# Designing a nanobody against an Alishewanella DUF2237 protein

Target, a DUF2237 domain-containing protein from Alishewanella, possibly one domain of it: MMAFNIFGQELAACCFAPRTGFFRDGFCRTNQADLGSHVLCAQVTAEFLAFTLSQGNDLSTPRPEWDFPGLVPGDFWCLCALRWLAAEQAGVAPLLKLSACHQRALEFAPLELYQRYAVMEDANDL

Starting nanobody, numbered sequentially along the chain: DVQLQASGGGSVQAGGSLRLSCVASQNISDFPVLGWYRQVPGSQRERVALIVPDVISYAGSVEGRFTISRDNAKNSIYLQMNNLKPEDSAVYYCRAADTREYWGQGTQVTVSS

Modelled complex:
């Protein structure tokens, strides 16, 4: 099934190493079973990981029962939209690979907000 | 409902040191993000240093020269600024945040060459 990103284009892969996504297929795809809306492809930082842990979201500890490897700074991962937004309000939001963010992210915030956090994938073509 | 009172700014010669203090009206341990920012007139406020639980980070321009710390017993956050340069001149603001943010009133730092 084709999925679309926040630009209305074909959803790009987020990351395969670690293999991310609610379905662990490397894409920030979602469906009704994805209650957290894991739709934002973000490059996590030490600051974000520490913040989100303080909010009850431990992304550093492996959880084999959930096929979750534990993240280190620099990893790309499909984040829950509301967890990213809390980090944004606290001033510690990680940068986003916008082409890999699912269009459902727009249910949580406008495109203009996400565009302020673009990771430098478009710095070019060079 | 949280008040932050910043102090410790002043004028100093390049190469000098200053120590900024910020006293909070509530337990600073209640805030997962504590930090210092600075602003030069006409520019956006820029991040200088953060404490997030178990992580301290600095802007590249101040790393190795500035040290952020906290004292939970005194409800205080500090910024030790060493080897100051004229480009460090700014108003410095402390910040405490969770999903809301609170700012101090600012303290002026002026570094003369």
């Amino acid at each position: 099934m084709m999925a679309f990103n926040i630009f209305g284009q074909e959803l790009a892969a987020c990351c395969f190493a670690p293999r991310t996504g609610f379905f662990r297929d490397g894409f920030c795809r979602t469906n009704q079973a994805d209650l957290g809306s894991h739709v934002l492809c973000a490059q996590v930082t030490a600051e974000f990981l520490a913040f989100t842990l303080s909010q009850g979201n431990d992304l550093s500890t492996p959880r084999p029962e959930w096929d979750f490897p534990g993240l280190v700074p620099g990893d790309f991962w499909c984040l829950c939209a509301l967890r990213w937004l809390a980090a944004e309000q606290a001033g510690v939001a990680p940068l986003l690979k916008l082409s890999a963010c699912h269009q459902r992210a727009l249910e949580f915030a406008p495109l203009e907000l996400y565009q302020r956090y673009a990771v430098m994938e478009d710095a070019n073509d060079l | 409902d949280v008040q932050l009172q910043a102090s410790g700014g002043g004028s100093v010669q390049a190469g000098g040191s200053l120590r900024l203090s910020c006293v909070a009206s509530q337990n600073i341990s209640d805030f997962p993000v504590l930090g210092w920012y600075r602003q030069v007139p006409g520019s956006q406020r820029e991040r200088v240093a953060l404490i997030v639980p178990d992580v301290i980070s600095y802007a590249g321009s101040v790393e190795g020269r500035f040290t952020i710390s906290r004292d939970n017993a005194k409800n205080s956050i500090y910024l030790q600024m060493n080897n100051l340069k004229p480009e460090d001149s700014a108003v410095y603001y402390c910040r405490a945040a969770d999903t809301r943010e609170y700012w101090g009133q600012g303290t002026q730092v002026t570094v003369s060459s």

Every structure and binding outcome here is a computed prediction, and none has been measured.

## Step 1

What is the binding verdict on Leu50Met, Val55Phe and Thr99Ser?

Unfavorable: predicted binding is far weaker, and the starting design remains the running best. The binder's Val55, in CDR2, rests against Ala46 and Ala50 on a target helix, while Leu50 grazes target Val92 and Thr99 grazes target Gln89. The variant has no reliable pose. A phenyl ring may be too bulky for valine's place, though any of the three replacements could contribute.

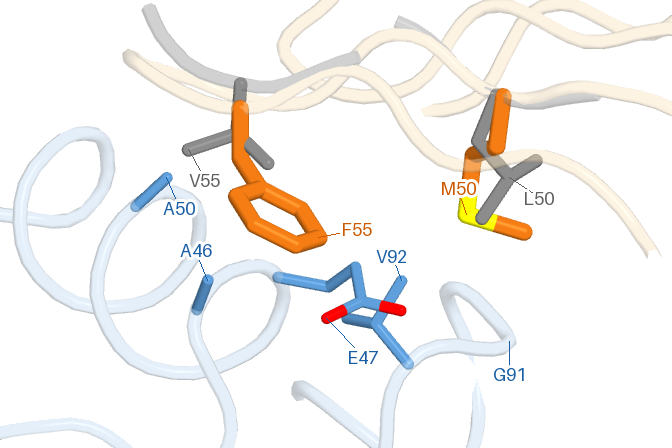
Val55Phe and Leu50Met on the earlier pose near target Ala46, Ala50 and Val92, with old side chains gray, new ones orange and target residues blue. Dashes in these pictures mark polar contacts in a single prediction; only those that persist from model to model count as bonds in the text.

## Step 2

Would Val52Ile, Arg95Ile and Asp98Ser disrupt binding?

Yes, predicted binding falls sharply. The binder's Val52 sits against target Ala50 and Phe51, and its Arg95, in CDR3, hydrogen-bonds to the backbone of target Gln89 and Ala90, which Asp98 only brushes. No dependable pose remains. Isoleucine's side chain cannot donate hydrogen bonds, so losing the arginine is a plausible cause.

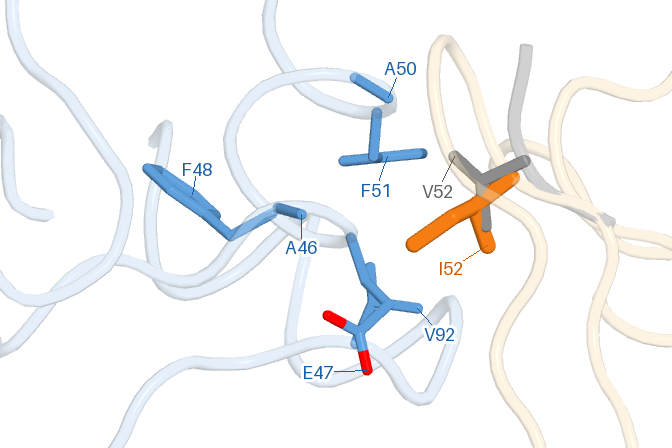
Val52Ile on the earlier pose, beside target Ala50 and Phe51.

## Step 3

True or false: with Ile28Val and Ala97Phe, the binder no longer binds as well as the running best.

False; it is predicted to bind better, and both replacements are carried forward. In the binder's CDR3, Ala97 hardly reaches target Ala90, whereas Phe97 lies against target Phe51, Gln89 and Ala90. The ring probably covers nonpolar surface that a methyl group leaves open. Binder position 28, in CDR1, has no lasting contact before or after, so Phe97 is the likelier contributor, although it is not tested alone.

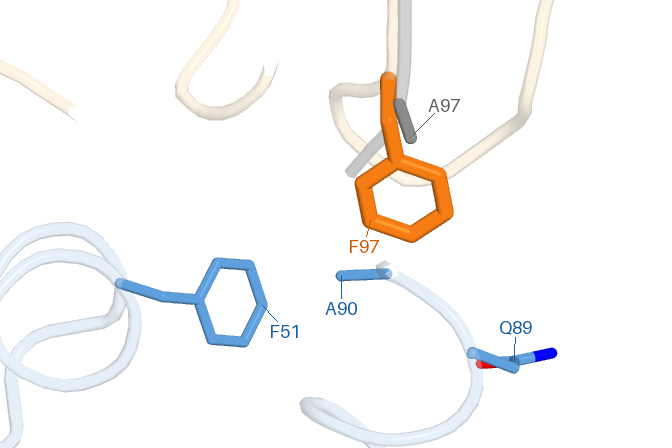
Ala97Phe with target Phe51, Gln89 and Ala90.

## Step 4

How do Asp98Asn and Thr99Ser affect binding?

Unfavorably: predicted binding is weaker, and the step 3 design stays the running best. Neither of these binder CDR3 positions touches the target consistently, before or after, so the contacts do not explain the loss.

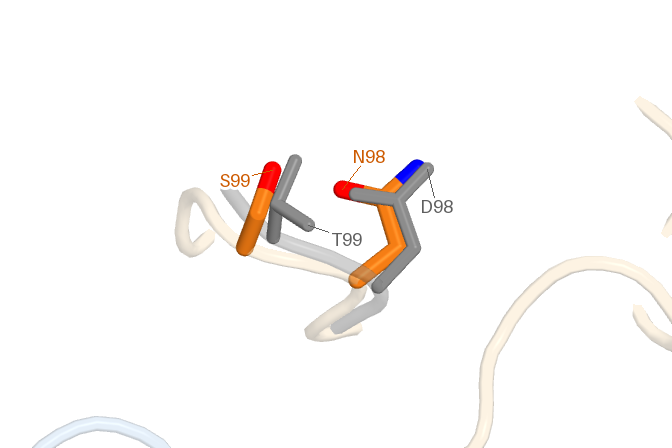
Asp98Asn and Thr99Ser, with no target residue near enough to draw.

## Step 5

Would Val33Gly, Arg95Ser and Phe97Tyr disrupt binding?

Yes, the prediction is far worse. The binder's Val33, in CDR1, and Phe97 both lean on target Phe51, while Arg95 bonds to the target backbone. Glycine removes a nonpolar side chain, serine is probably too short to reach that backbone, and tyrosine adds a hydroxyl. The variant has no credible pose, and these effects cannot be separated.

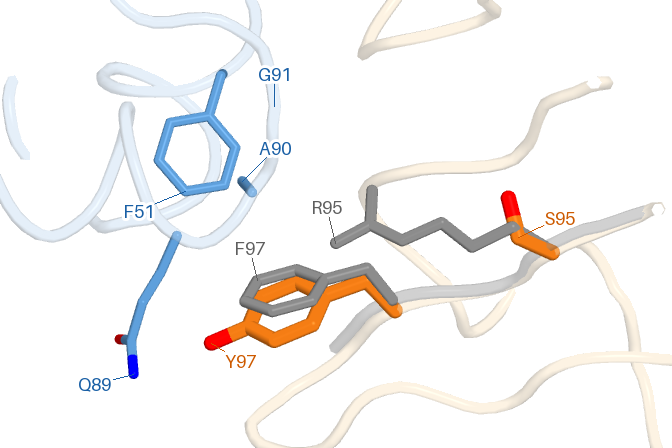
Phe97Tyr and Arg95Ser on the earlier pose, near target Phe51, Gln89 and Ala90.

## Step 6

True or false: Val52Arg, Val55Ile and Phe97Val leave the binder binding less well than the running best.

True, it is predicted to bind much less well, with no settled pose. Together the binder's Val52 and Val55 cover target Ala46, Glu47, Ala50 and Phe51. Arginine could in principle pair with that glutamate, but here it may crowd a close, largely nonpolar fit. Valine at binder position 97 also gives up the ring that meets target Phe51.

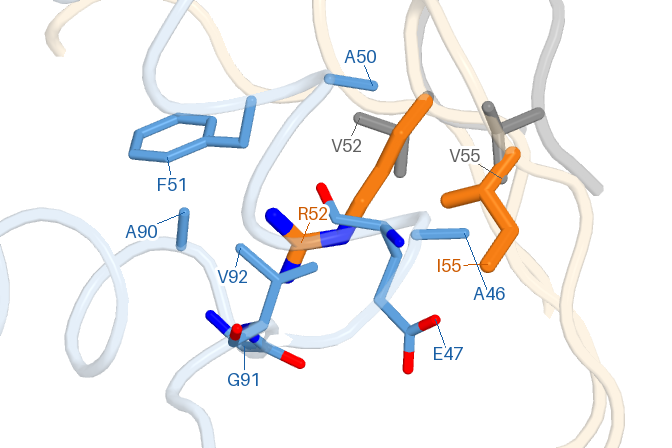
Val52Arg and Val55Ile on the earlier pose, near target Ala46, Glu47, Ala50 and Phe51.

## Step 7

What is the verdict on Ser57Leu and Phe97Leu?

Unfavorable: modelled binding is far weaker, and the pose becomes uncertain. The binder's Ser57, in CDR2, lightly touches target Glu47, and leucine would put a nonpolar group beside that charge. At binder position 97, leucine stays hydrophobic but may not match the flat ring's fit against target Phe51, Gln89 and Ala90.

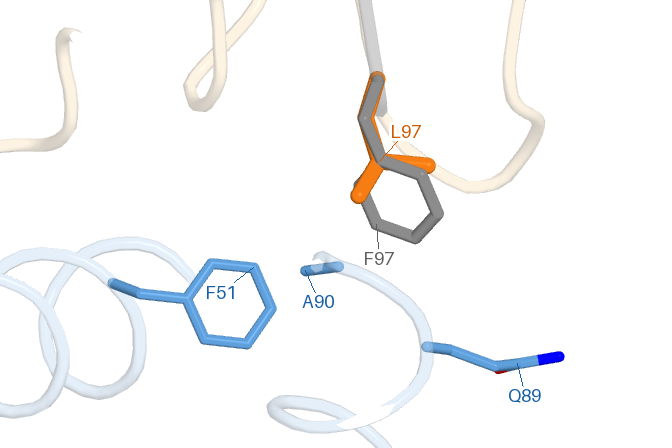
Phe97Leu on the earlier pose, beside target Phe51, Gln89 and Ala90.

## Step 8

Would Val33Trp, Val52Arg and Phe97Gln disrupt binding?

Yes, severely in the prediction, which finds no trustworthy pose. All three original binder residues meet target Phe51. Surrounding that ring with a bulky indole, a charged arginine and a polar amide probably spoils both the shape and the hydrophobic character of the patch.

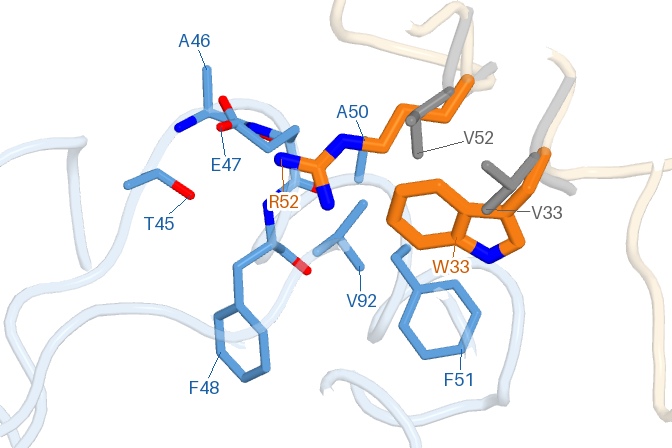
Val52Arg and Val33Trp on the earlier pose, near target Glu47, Ala50, Phe51 and Val92.

## Step 9

True or false: with Val55Leu, Arg95Thr and Phe97Gln, the binder falls behind the running best.

True, predicted binding is much weaker. The binder's Val55 lies on the target helix around Ala50, while its Arg95 and Phe97 both engage target Gln89 and Ala90. With the short threonine and polar glutamine, CDR3 probably loses its hydrogen bonding and nonpolar contact together, though no reliable pose is available to confirm it.

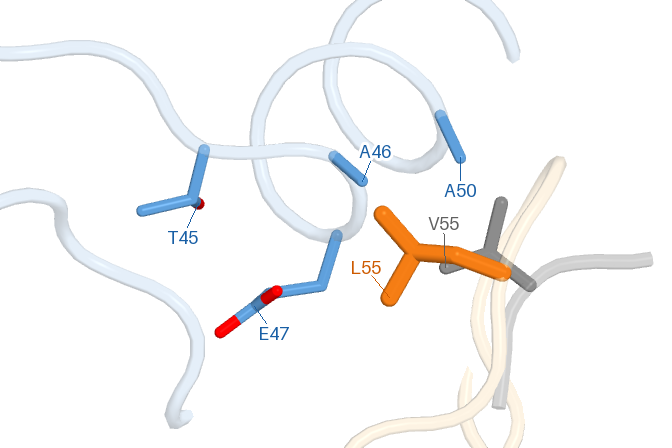
Val55Leu on the earlier pose, beside target Ala46, Glu47 and Ala50.

## Step 10

What is the binding verdict on Val52Leu, Pro53Thr and Ser57Lys?

Unfavorable: computed binding drops steeply, with no clear placement on the target. In the binder's CDR2, Val52 contacts target Glu47, Ala50 and Phe51, Pro53 skims target Ala50 and Ser54, and Ser57 is just within reach of the glutamate. Lysine offers an opposite charge, yet the combination loses. Leucine may be too large at 52, as isoleucine and arginine may be.

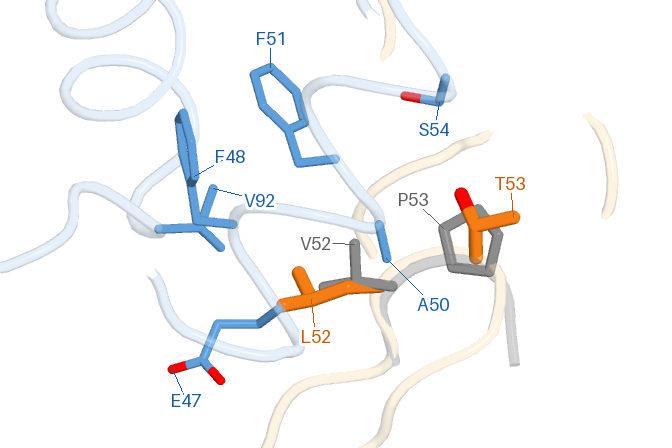
Val52Leu and Pro53Thr on the earlier pose, near target Ala50, Phe51 and Ser54.

## Step 11

Would Leu50Ala and Phe97Tyr disrupt binding?

Yes, predicted binding is far poorer, and no pose is convincing. The binder's Leu50 only grazes the target loop at Gly91 and Val92, but it might also support neighboring binder side chains. Tyrosine keeps the ring that meets target Phe51, Gln89 and Ala90, while adding a hydroxyl that may lack room or a partner. Either change could be responsible.

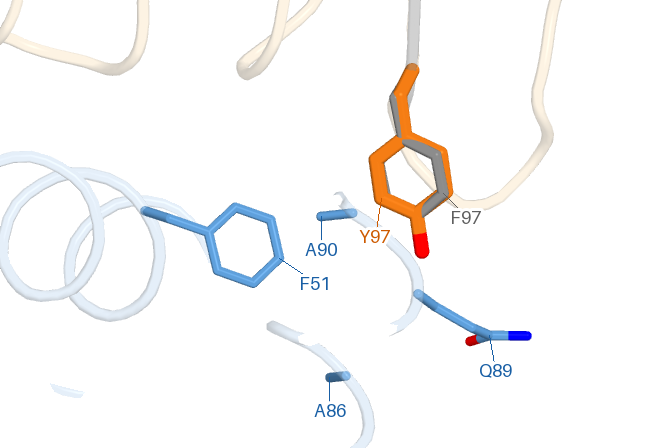
Phe97Tyr on the earlier pose, near target Phe51, Ala86, Gln89 and Ala90.

## Step 12

True or false: with Val33Thr and Val55Leu, the binder no longer matches the running best.

True, it is expected to bind far less well, and it lacks a dependable pose. Threonine has nearly valine's shape but brings a hydroxyl to the binder's contact with target Phe51. Leucine lengthens the binder side chain facing target Ala46, Glu47 and Ala50. That such mild changes cost so much suggests a tight fit at one or both sites.

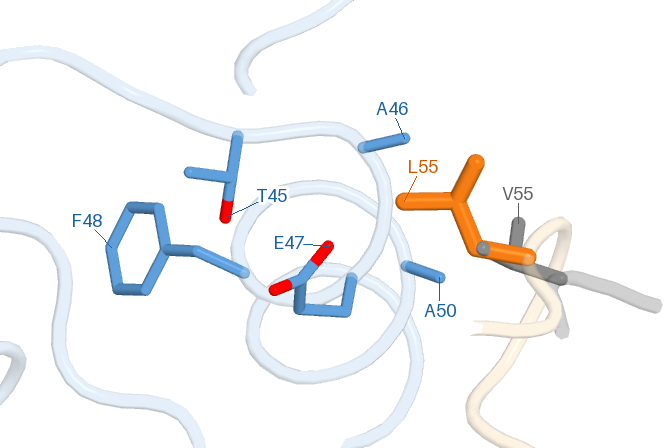
Val55Leu on the earlier pose, next to target Ala46, Glu47 and Ala50.

## Step 13

What is the verdict on Asp98Asn and Glu101Gln?

Indifferent: predicted binding shows no real change, and the pair is not kept. Both replacements remove a negative charge from the binder's CDR3, at positions with no persistent target contact in either design. Since Asp98Asn is tolerated here, Thr99Ser becomes the likelier culprit in step 4, though that is not proof.

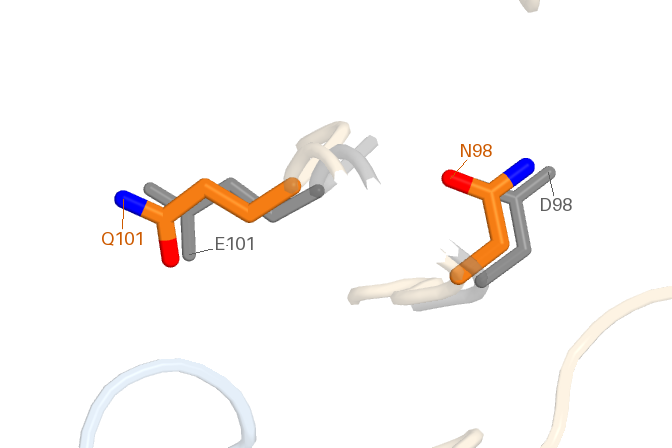
Glu101Gln and Asp98Asn, with no target residue close enough to show.

## Step 14

Would Pro32Leu and Arg95His disrupt binding?

Yes, modelled binding is much weaker, with no secure pose. The binder's Pro32 lightly touches target Phe51, Ser54 and Gln55, and its rigid ring may help shape CDR1. Histidine can donate a hydrogen bond, but it is shorter than arginine and mostly uncharged, so it may miss the backbone of target Gln89 and Ala90.

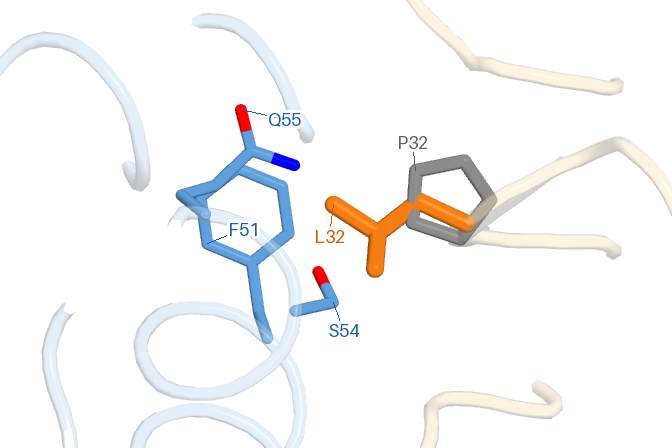
Pro32Leu on the earlier pose, beside target Phe51, Ser54 and Gln55.

## Step 15

True or false: Val55Ile and Phe97Ile make the binder bind less well than the running best.

True, and the predicted loss is large, leaving the pose unresolved. Isoleucine adds a carbon where the binder meets target Ala46, Glu47 and Ala50, and puts a branched chain in place of the ring against target Phe51. Both sites stay hydrophobic, so shape probably matters as well as polarity.

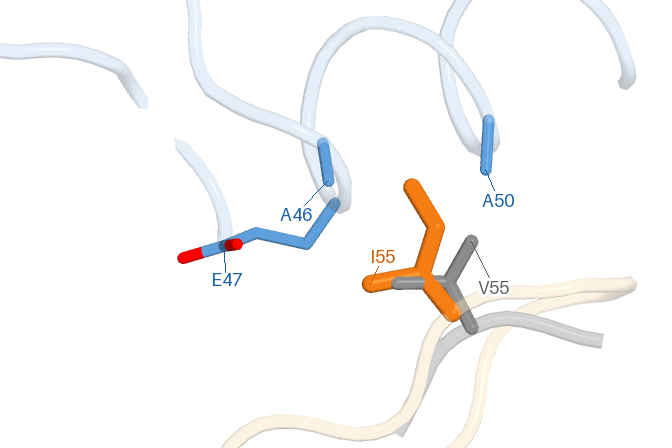
Val55Ile on the earlier pose, beside target Ala46, Glu47 and Ala50.

## Step 16

What is the binding verdict on Pro53Val, Asp98Asn and Arg100Gln?

Favorable: predicted binding is stronger, and all three replacements enter the running best. The binder's Val53 brushes target Ala50 and Ser54 just as proline does, and binder positions 98 and 100 still make no steady contact, so these contacts do not explain the gain.

Nearby, the binder's Ser57 now hydrogen-bonds to target Glu47. Removing proline may let CDR2 settle differently, but no replacement can be credited alone.

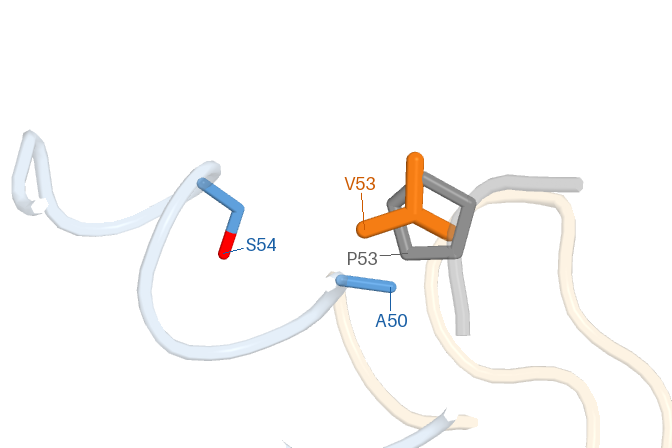
Pro53Val with target Ala50 and Ser54.

## Step 17

Would Val33Gly and Ser57Thr disrupt binding?

Yes, predicted binding falls far below the new running best, with no reliable pose. Glycine removes the binder side chain that meets target Phe51. Threonine keeps a hydroxyl for target Glu47, though its methyl group could disturb the bond's geometry. Smaller, larger and more polar residues at binder position 33 all appear in losing variants, suggesting that valine fits well.

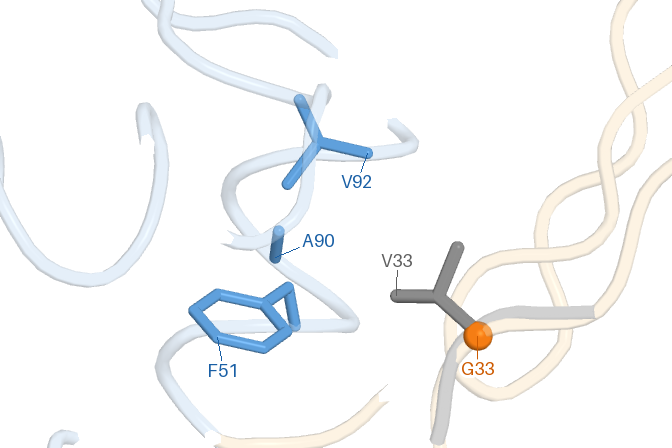
Val33Gly on the earlier pose, near target Phe51, Ala90 and Val92.

## Step 18

True or false: with Ser57Asp and Phe97Leu, the binder no longer binds as well as the running best.

True, predicted binding is far weaker, and the pose is uncertain. Aspartate trades the binder's hydrogen bond to target Glu47 for a like charge that would be expected to repel it. Leucine again removes the ring lying against target Phe51, Gln89 and Ala90, so both changes may hurt.

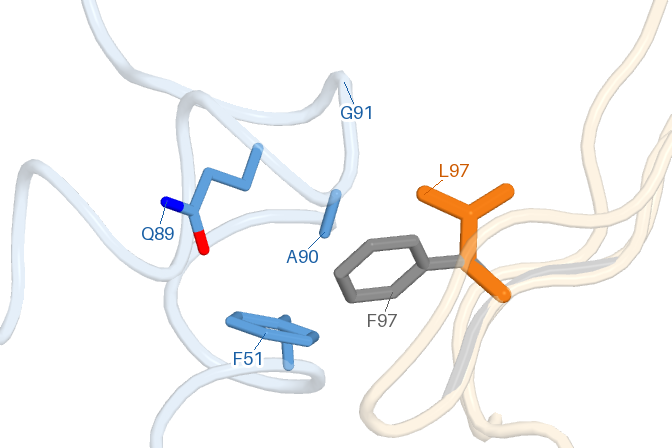
Phe97Leu on the earlier pose, near target Phe51, Gln89, Ala90 and Gly91.

## Step 19

What is the verdict on Val52Arg, Val55Arg and Arg95Phe?

Unfavorable: computed binding is far weaker, with no credible pose. Long, charged side chains replace the binder's compact valines on the target helix from Ala46 to Phe51, while a nonpolar ring replaces the donor to the backbone of target Gln89 and Ala90. Each site probably receives the chemistry better suited to the other.

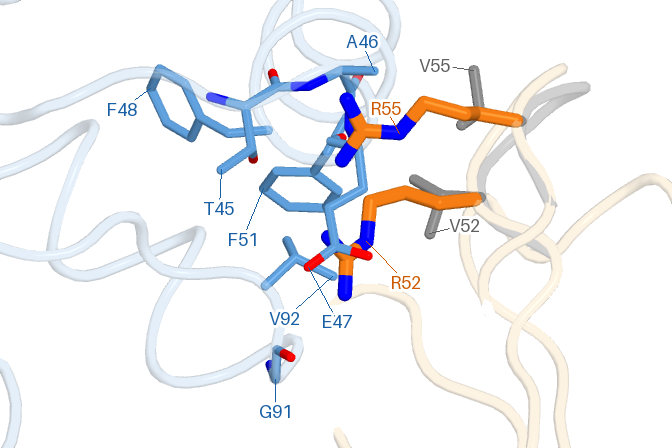
Val52Arg and Val55Arg on the earlier pose, near target Ala46, Glu47 and Phe51.

## What the predictions favor

The best design comes from step 16 and carries Ile28Val, Pro53Val, Ala97Phe, Asp98Asn and Arg100Gln. It is predicted to bind far better than the start, with moderate confidence in the modelled interface.

Final nanobody: DVQLQASGGGSVQAGGSLRLSCVASQNVSDFPVLGWYRQVPGSQRERVALIVVDVISYAGSVEGRFTISRDNAKNSIYLQMNNLKPEDSAVYYCRAFNTQEYWGQGTQVTVSS

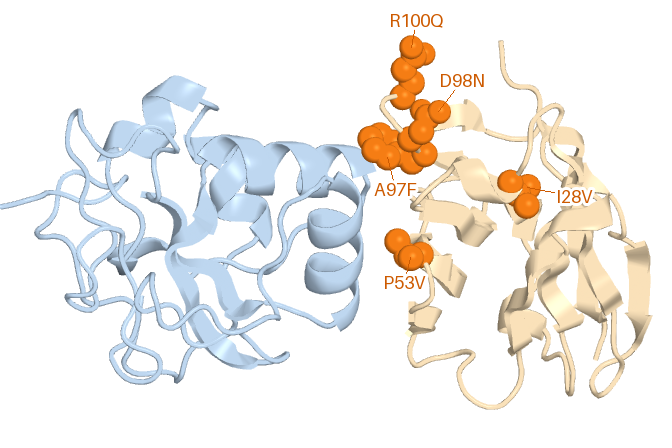
The whole final complex, with the target pale blue, the binder pale orange and side chains that differ from the start as orange spheres.

The predictions favor a close nonpolar fit around target Phe51, supplied by the binder's Pro32, Val33, Val52 and Phe97. Compact valines at binder positions 52 and 55 suit the helix face bearing target Ala46 and Ala50, and an unsubstituted phenyl ring at 97 reaches from target Phe51 to Gln89 and Ala90.

Polar contacts flank this patch. The binder's Arg95 is a long donor to the backbone of target Gln89 and Ala90. Target Glu47 accepts a hydrogen bond from the binder's small Ser57 and forms a salt bridge with the binder's framework Arg47.

Because the replacements always come in groups, the cautions for single positions are inferences. The predictions argue against enlarging the binder's valines at 52 and 55, changing the size or polarity of Val33, replacing Arg95 or Phe97, and putting bulk or negative charge at 57. Binder positions 28, 53, 98 and 100, which touch the target little or not at all, appear to leave the most room for change.